# Substitutions in a minibinder against RadC

The target was the DNA repair protein RadC from Bacillota.

Target sequence: MPKKNDFKLDVVSVRLVKDAPIYSEHTFNNPADIAAVMGDCMCQFDREVVCVVNLRSDLKPINVHFASVGSLNEAMAHPRELFKSSILSNAASMMLIHCHRGKGMLTS

Starting minibinder: SLIQPHRLRSGPVLELEELYNPARGTYAVLIPLEGISESEIEEVRRIVRRAVRDFKREVEEAEAQ

Structure prediction before any mutation:
Amino acid sequence: MPKKNDFKLDVVSVRLVKDAPIYSEHTFNNPADIAAVMGDCMCQFDREVVCVVNLRSDLKPINVHFASVGSLNEAMAHPRELFKSSILSNAASMMLIHCHRGKGMLTS
Amino acid sequence: SLIQPHRLRSGPVLELEELYNPARGTYAVLIPLEGISESEIEEVRRIVRRAVRDFKREVEEAEAQ
Repeated sequence: MPKKNDFKLDVVSVRLVKDAPIYSEHTFNNPADIAAVMGDCMCQFDREVVCVVNLRSDLKPINVHFASVGSLNEAMAHPRELFKSSILSNAASMMLIHCHRGKGMLTS
Repeated sequence: SLIQPHRLRSGPVLELEELYNPARGTYAVLIPLEGISESEIEEVRRIVRRAVRDFKREVEEAEAQ
């Protein structure tokens, strides 16, 4: 009988997990349109929001990562977390989008 | 939108495209990632952090008046 292993080294996988998508009646195929669509979405929050939109080399969006809801200082205090989704997405560029404070239209 | 050059301490000028909308309360910046080193990323982070902080202050001051 072979001996049991005396030591363990865990094997892990690293991946992005999808959340609920954002839908838009407008195309967002360039940075200006992306900023407008995301600005409208983010400014509905009743708090400060920071997101990262990861982009292809043709500047079309891959995904969006909400880096902070409620604290700019928390989002900017963790720079590796800010760029993590960009690295995992193999993004050619990213847009950092900050909405200072929206109108607070979160209704249930 | 504005394209603004930023001289990095590590070398070349990095051009960042900024989309500034104080009426909506939004600030956005396009950051190229291809060929960028970790030291350049950290420097860009500091530049962007300062820009967002300055934007936030500007909007808050405008709302207080």

Every structure here was predicted, and every statement about binding rests on computed interfaces rather than measurements.

## Leu30Phe + Arg49Leu

Leu30Phe + Arg49Leu left predicted binding about the same, so the starting design remained the reference. Binder Leu30 sat on the strand that paired with RadC and lay against target Met95. The larger phenylalanine kept that contact and also reached target Pro31, Leu55, Leu59 and Ser93, yet the pair brought no net gain. On the binder helix, Leu49 rested on target Met76 as arginine had, suggesting that this contact needed only a nonpolar stretch of side chain.

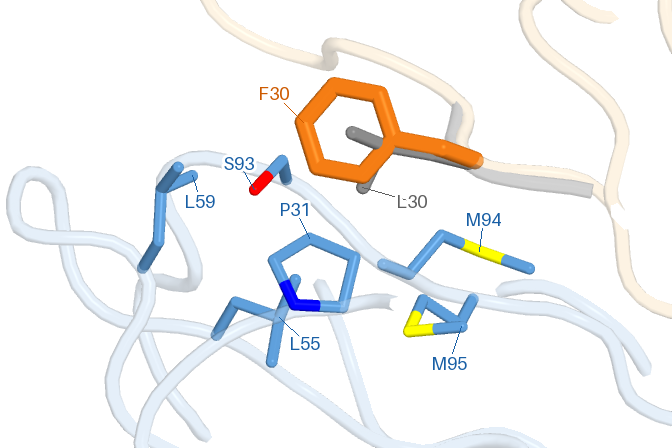
Leu30Phe, with the old side chain in gray, the new one in orange, and target Pro31, Leu55, Leu59, Ser93 and Met95 in blue. Here and below, any dashes link polar atoms that lie close in one sampled model; some don't hold up in repeat predictions, and the text doesn't count them.

## Ala28Lys + Arg49Lys

The Ala28Lys + Arg49Lys variant was predicted to bind far more weakly than the reference. Ala28, on the pairing strand, had faced target Ile97, and Arg49 had met target Met76, but the variant could not be placed reliably. Arginine to lysine is a mild exchange, so the likelier cause was a long, charged side chain at position 28 directed at a hydrophobic surface.

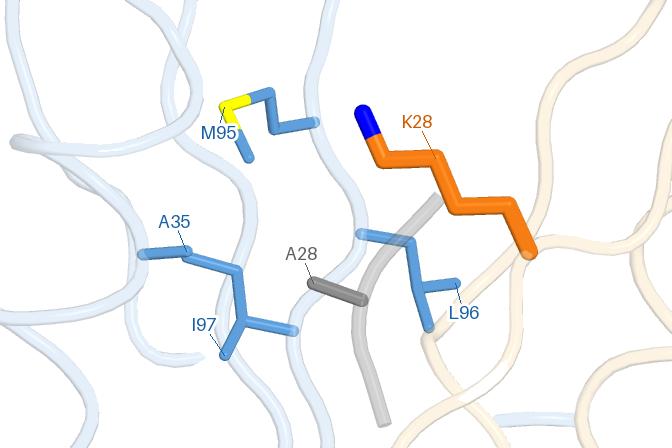
Ala28Lys, superimposed on the reference pose, near target Ala35, Met95, Leu96 and Ile97.

## Arg24Met + Leu30Lys + Leu33Arg

Predicted binding was much weaker with Arg24Met + Leu30Lys + Leu33Arg, and no convincing complex emerged. Each substitution had a plausible cost. Methionine could not form the salt bridge from binder loop residue Arg24 to target Asp40, and lysine brought charge to a position beside target Met95. Leu33, just beyond the strand, had nestled against target Phe83 and Met94, a poor setting for arginine.

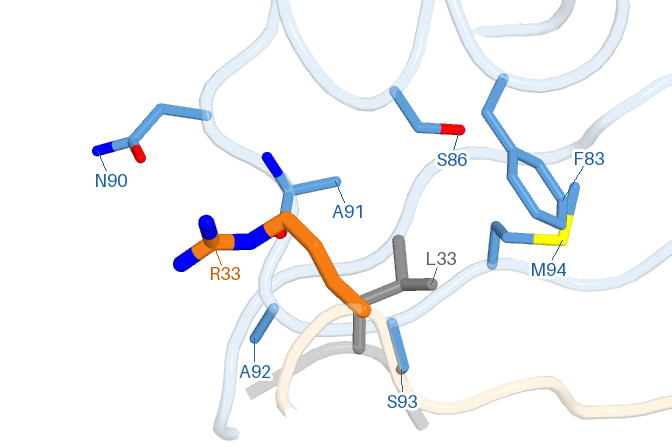
Leu33Arg with target Phe83, Ala92, Ser93 and Met94.

## Ile31Met + Val48Leu + Lys56Asn

By the model, Ile31Met + Val48Leu + Lys56Asn made the design far less likely to bind. In the reference, strand residue Ile31 lay on target Met94, helix residue Val48 touched target Met76 and Leu96, and Lys56 formed a salt bridge with target Glu48. The variant's position was uncertain. Replacing compact, β-branched side chains may have spoiled the fit, although the lost charge could also have mattered.

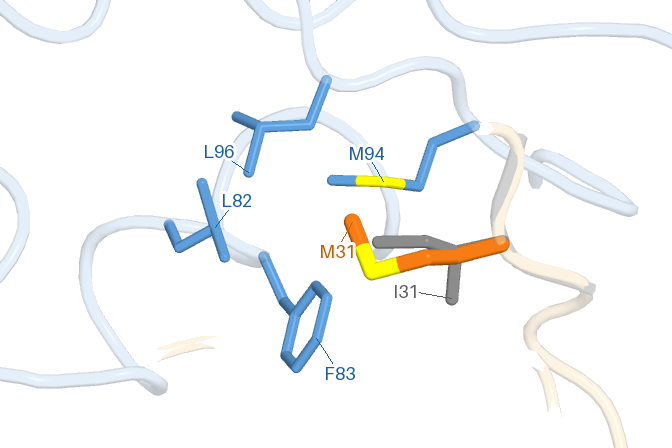
Ile31Met with target Leu82, Phe83, Met94 and Leu96.

## Thr26Val + Leu33Pro + Lys56Leu

Thr26Val + Leu33Pro + Lys56Leu weakened predicted binding sharply and left no dependable pose. The backbone of binder Leu33 had been hydrogen-bonded to that of target Ala92. Proline lacks an amide hydrogen and restricts the chain, so it may have disrupted this end of the pairing. The other substitutions removed a hydroxyl near target Cys99 and the charge facing target Glu48.

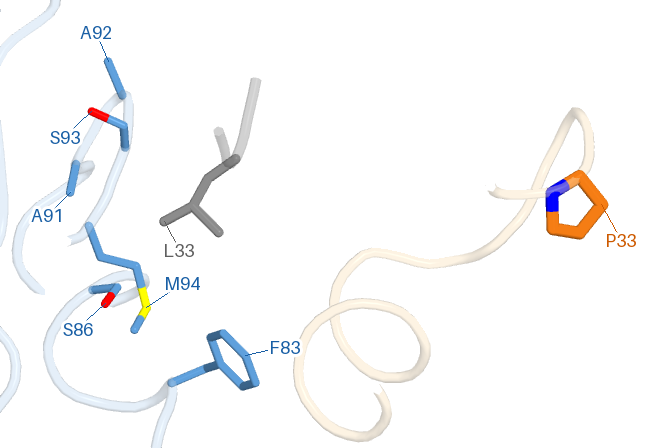
Leu33Pro, overlaid on the reference pose, near target Phe83, Ala92 and Met94.

## Thr26Ser + Ala28Val

With Thr26Ser + Ala28Val, the design was predicted to bind much more weakly. Both residues lay on one face of the binder strand, Thr26 against target Cys99 and Ala28 against target Ile97. Serine gave up a methyl group and valine added branching close to the backbone. No reliable complex was obtained, and the original contacts did not explain so large a loss.

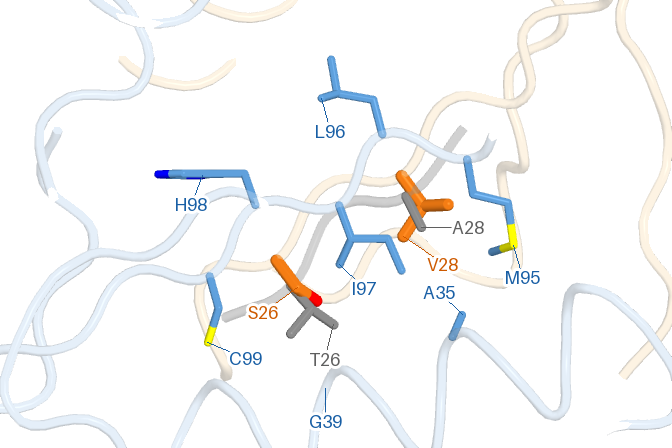
Ala28Val and Thr26Ser with target Ala35, Gly39, Ile97 and Cys99.

## Glu42Met + Arg49Glu + Val52Pro

Predicted binding was weaker for Glu42Met + Arg49Glu + Val52Pro, all in the binder helix. Glu42 had only grazed target Pro79, whereas Arg49 had leaned on target Met76, and Val52 on target Leu72 and His98. The model could not settle the variant on RadC. Proline was the natural suspect, because it interrupts a helix's hydrogen bonds, but it was not tested alone.

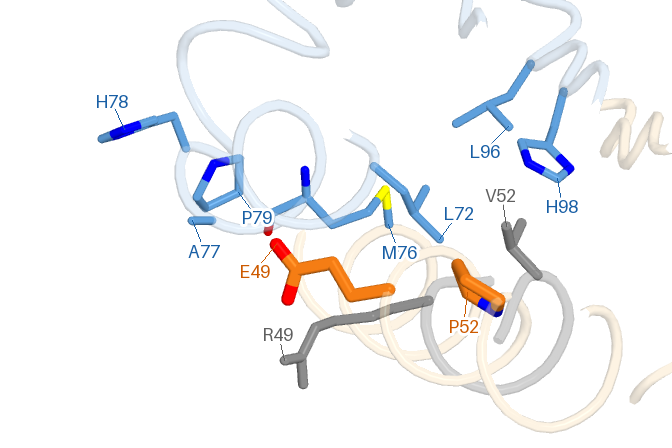
Val52Pro and Arg49Glu, mapped onto the reference pose, near target Leu72, Met76 and His98.

## Asn21Asp + Ile41Leu

The Asn21Asp + Ile41Leu variant was predicted to bind far more tightly and became the reference. Helix position 41 lay against target Phe83 with either side chain, while position 21, on a neighbouring binder strand, made no lasting contact before or after. Binder Arg24 gained a contact with target Ala36. Leucine may have fitted the aromatic ring better, or aspartate may have steadied the loop carrying Arg24; the two effects could not be separated.

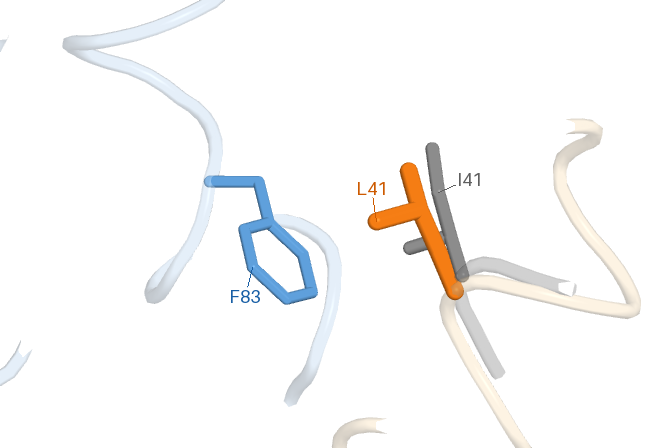
Ile41Leu beside target Phe83.

## Leu19Ser + Ala28Phe + Leu41Ile

Predicted binding was stronger with Leu19Ser + Ala28Phe + Leu41Ile, and all three were carried forward. Where alanine had met only target Ile97, Phe28 also covered target Pro31, Ala35 and Met95, a nonpolar patch suited to a ring. Ser19 gave up leucine's contact with target Ala32, and Ile41 stayed on target Phe83.

Nearby, binder Thr26 shifted from target Cys99 to Gly39, binder Tyr27 reached target Leu72, and binder Val52 left target His98. The gain could not be assigned to any one substitution.

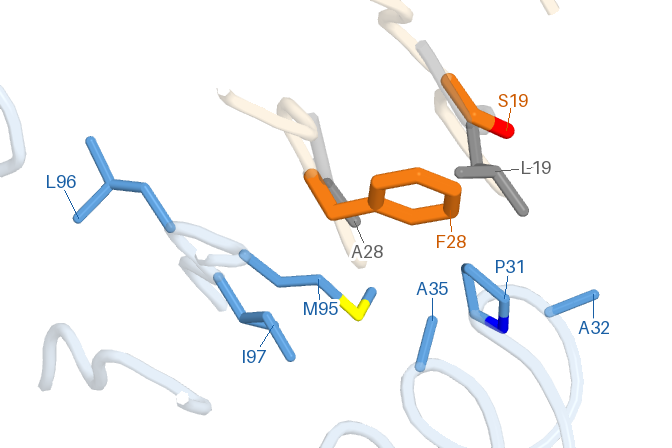
Ala28Phe and Leu19Ser with target Pro31, Ala32, Ala35, Met95 and Ile97.

## Arg24Tyr + Leu30Met + Glu34Pro

Against this new reference, Arg24Tyr + Leu30Met + Glu34Pro was far less likely to bind by the model, which found no trustworthy pose. Tyrosine removed the charge that had paired with target Asp40. Proline may have distorted the binder loop where Glu34 had formed a backbone hydrogen bond with target Ala92. Binder Leu30 had only brushed RadC in this reference, making its replacement a less obvious cause.

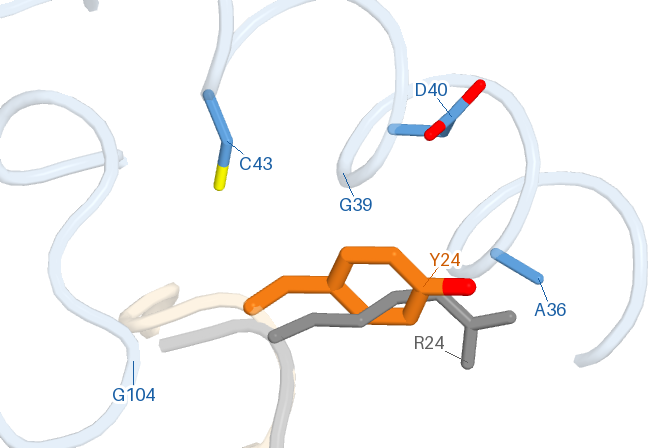
Arg24Tyr with target Ala36, Gly39, Asp40 and Cys43.

## Arg24Tyr + Pro32Glu + Glu38Met

Arg24Tyr + Pro32Glu + Glu38Met gave much weaker predicted binding. Tyr24 lost arginine's hold on target Ala36 and Asp40 and merely skimmed target Cys43, Cys99 and Gly104. Strand position 32 remained marginal, while Met38 on the helix gained a contact with target Ile87. The missing salt bridge probably outweighed that added hydrophobic packing.

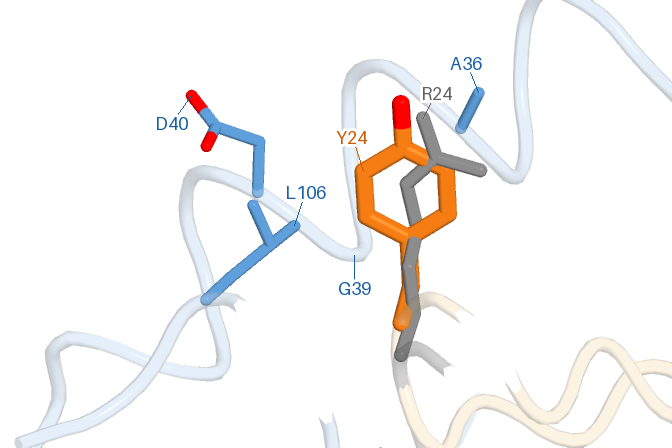
Arg24Tyr with target Ala36, Gly39, Asp40 and Leu106.

## Phe28Ala + Leu33Phe + Lys56Leu

The Phe28Ala + Leu33Phe + Lys56Leu variant was predicted to bind far more weakly, and its placement was unresolved. Alanine withdrew the ring from the patch around target Met95 and Ile97, while Phe33 may have been too bulky for leucine's niche beside target Phe83 and Met94. Binder Lys56 had scarcely reached RadC in this reference, so it had little direct contact to lose.

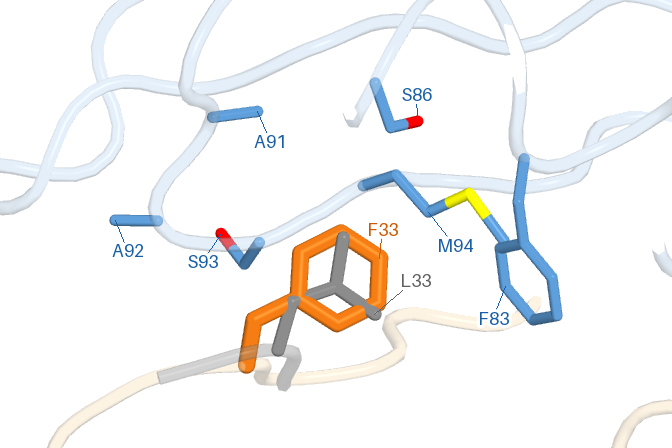
Leu33Phe with target Phe83, Ala92, Ser93 and Met94.

## Ser19Leu + Ile41Leu

Predicted binding became much weaker with Ser19Leu + Ile41Leu. Neither residue at binder position 19 held a steady contact, and position 41 stayed on target Phe83. Binder Tyr27 and Val29 lost packing against target Leu72 and Leu96, respectively, Thr26 moved from target Gly39 to Cys99, and Leu33 gained target Ala91 and Ala92.

These shifts offered no clear explanation. Because Leu41 had belonged to an earlier improvement, an indirect effect of Leu19 in the presence of Phe28 seemed plausible.

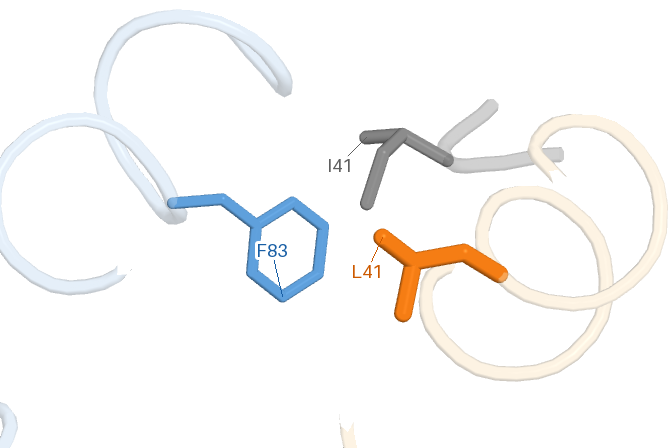
Ile41Leu next to target Phe83.

## Glu18Leu + Phe28Ala + Ile41Leu

With Glu18Leu + Phe28Ala + Ile41Leu, the design was predicted to bind more tightly and became the reference. Strand position 18 had no persistent contact either way, Ala28 only grazed the patch that phenylalanine had covered, and Leu41 remained on target Phe83. Binder Arg24 gained target Gly39, while Thr26, Tyr27 and Val29 lost packing against target Gly39, Leu72 and Leu96, respectively.

The contacts did not account for the gain, though Leu18 may have acted through the binder's own fold. Evidently Phe28 was dispensable here, and Leu41 was not harmful in every setting.

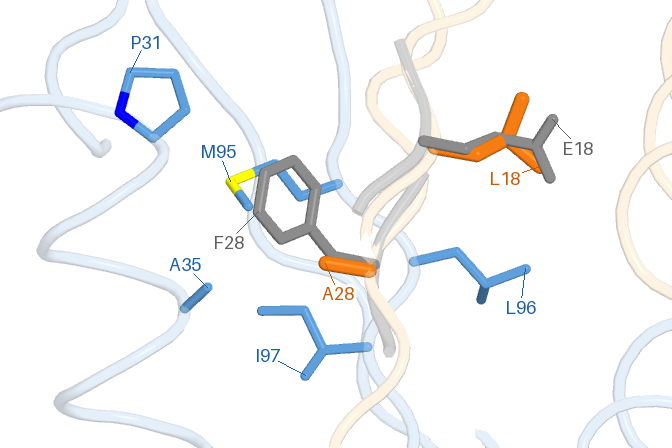
Phe28Ala and Glu18Leu with target Pro31, Ala35, Met95 and Ile97.

## Arg24Tyr + Thr26Asn

By the model, Arg24Tyr + Thr26Asn was much less likely to bind. Arg24 had lain across target Ala36 and Gly39 and paired with Asp40, whereas tyrosine rested on target Cys43 instead. Asn26 made firmer contact with target Cys99 than threonine had. The result again pointed to the salt bridge, although Arg24 was never replaced alone.

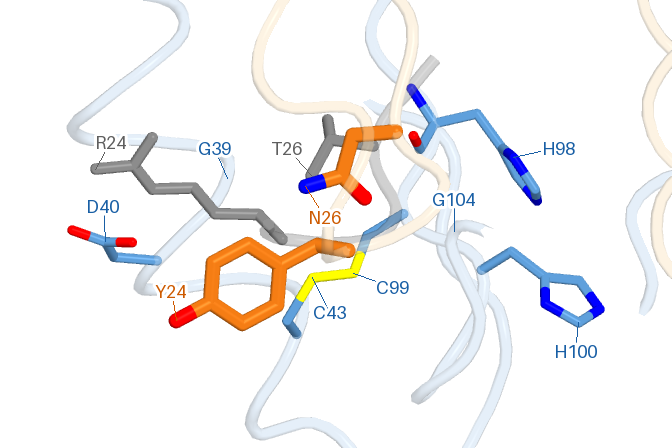
Arg24Tyr and Thr26Asn with target Gly39, Asp40, Cys43 and Cys99.

## Ala23Arg + Gly25Arg

Predicted binding was essentially unchanged by Ala23Arg + Gly25Arg, and the reference was kept. Loop residue Ala23 had lightly touched target Arg101, and Arg23 found no stable partner. At the start of the strand, Arg25 preserved glycine's backbone pairing with target His100 and added packing against it, while binder Thr26 regained target Gly39. The intact backbone pairing may explain why so much extra bulk was tolerated.

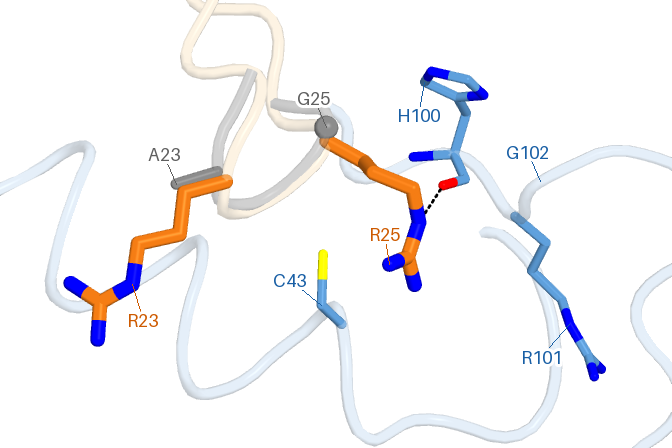
Gly25Arg and Ala23Arg with target Cys43, His100, Arg101 and Gly102.

## Leu33Tyr + Glu34Leu + Arg45Asn

The Leu33Tyr + Glu34Leu + Arg45Asn variant was predicted to bind far more weakly. Both loop residues lost their backbone hydrogen bonds to target Ala92, and Tyr33 no longer lay against target Phe83, Ser93 and Met94. On the helix, Asn45 kept the hydrogen bond to the backbone of target Met76 and the contact with Pro79, but exchanged packing on Met76 for Phe83, which binder Val44 left.

New contacts, including a salt bridge from binder Glu38 to target Arg80, did not compensate. Release of the loop was the most plausible cause.

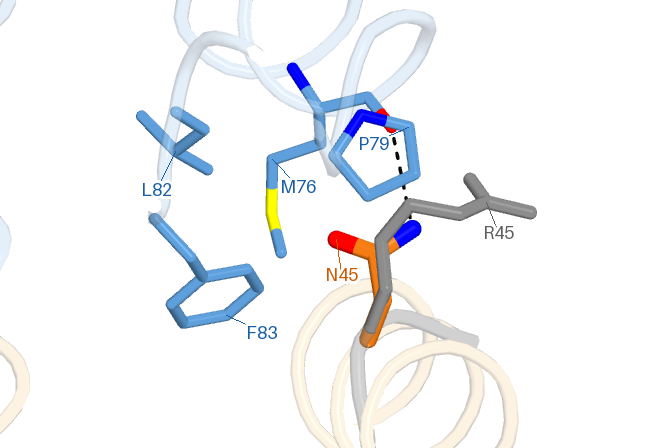
Arg45Asn with target Met76, Pro79, Leu82 and Phe83.

## The final design and what the predictions favored

The best design was the reference reached with Glu18Leu + Phe28Ala + Ile41Leu. It differed from the start by Glu18Leu + Leu19Ser + Asn21Asp + Ile41Leu and was predicted to bind far more tightly.

Final sequence: SLIQPHRLRSGPVLELELSYDPARGTYAVLIPLEGISESELEEVRRIVRRAVRDFKREVEEAEAQ

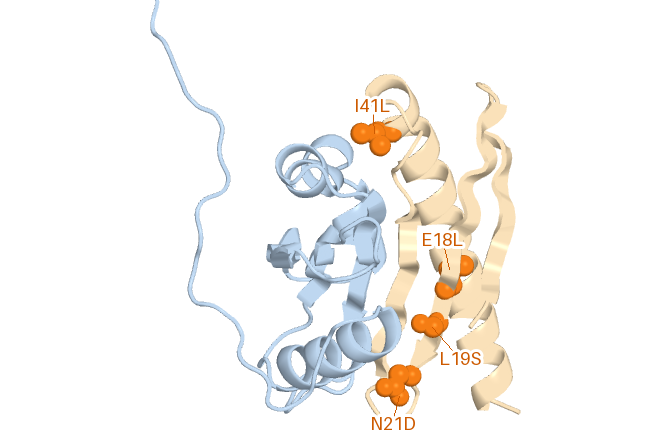
The final complex, with RadC in pale blue, the binder in pale orange, and side chains that differ from the start as orange spheres.

The predictions favored a binder that paired a strand with RadC's own. Binder Gly25, Tyr27, Val29 and Ile31 formed backbone hydrogen bonds with target His100, His98, Leu96 and Met94, respectively, and binder Leu33 and Glu34 fastened the end at target Ala92. Alongside, the helix supplied aliphatic side chains: Leu41 and Val44 on target Phe83, Val48 on target Met76, and Val52 on target Leu72. The long side chains of binder Arg45 and Arg49 also covered target Met76.

The model preferred a positively charged arginine at binder position 24, facing target Asp40, and a hydrophobic leucine at 33, against target Phe83 and Met94. Every variant that replaced either fared much worse, though always with other substitutions present. Binder position 28 accepted alanine or phenylalanine depending on context. Leu18, Ser19 and Asp21 accompanied the gains without steady target contacts, suggesting that the supporting strand mattered too.

The predictions disfavored variants with proline in the helix or at binder positions 33 and 34, lysine or valine at 28, and charged or aromatic side chains at 33. Added contact did not reliably strengthen predicted binding, and the favored designs all kept the strand held at both ends.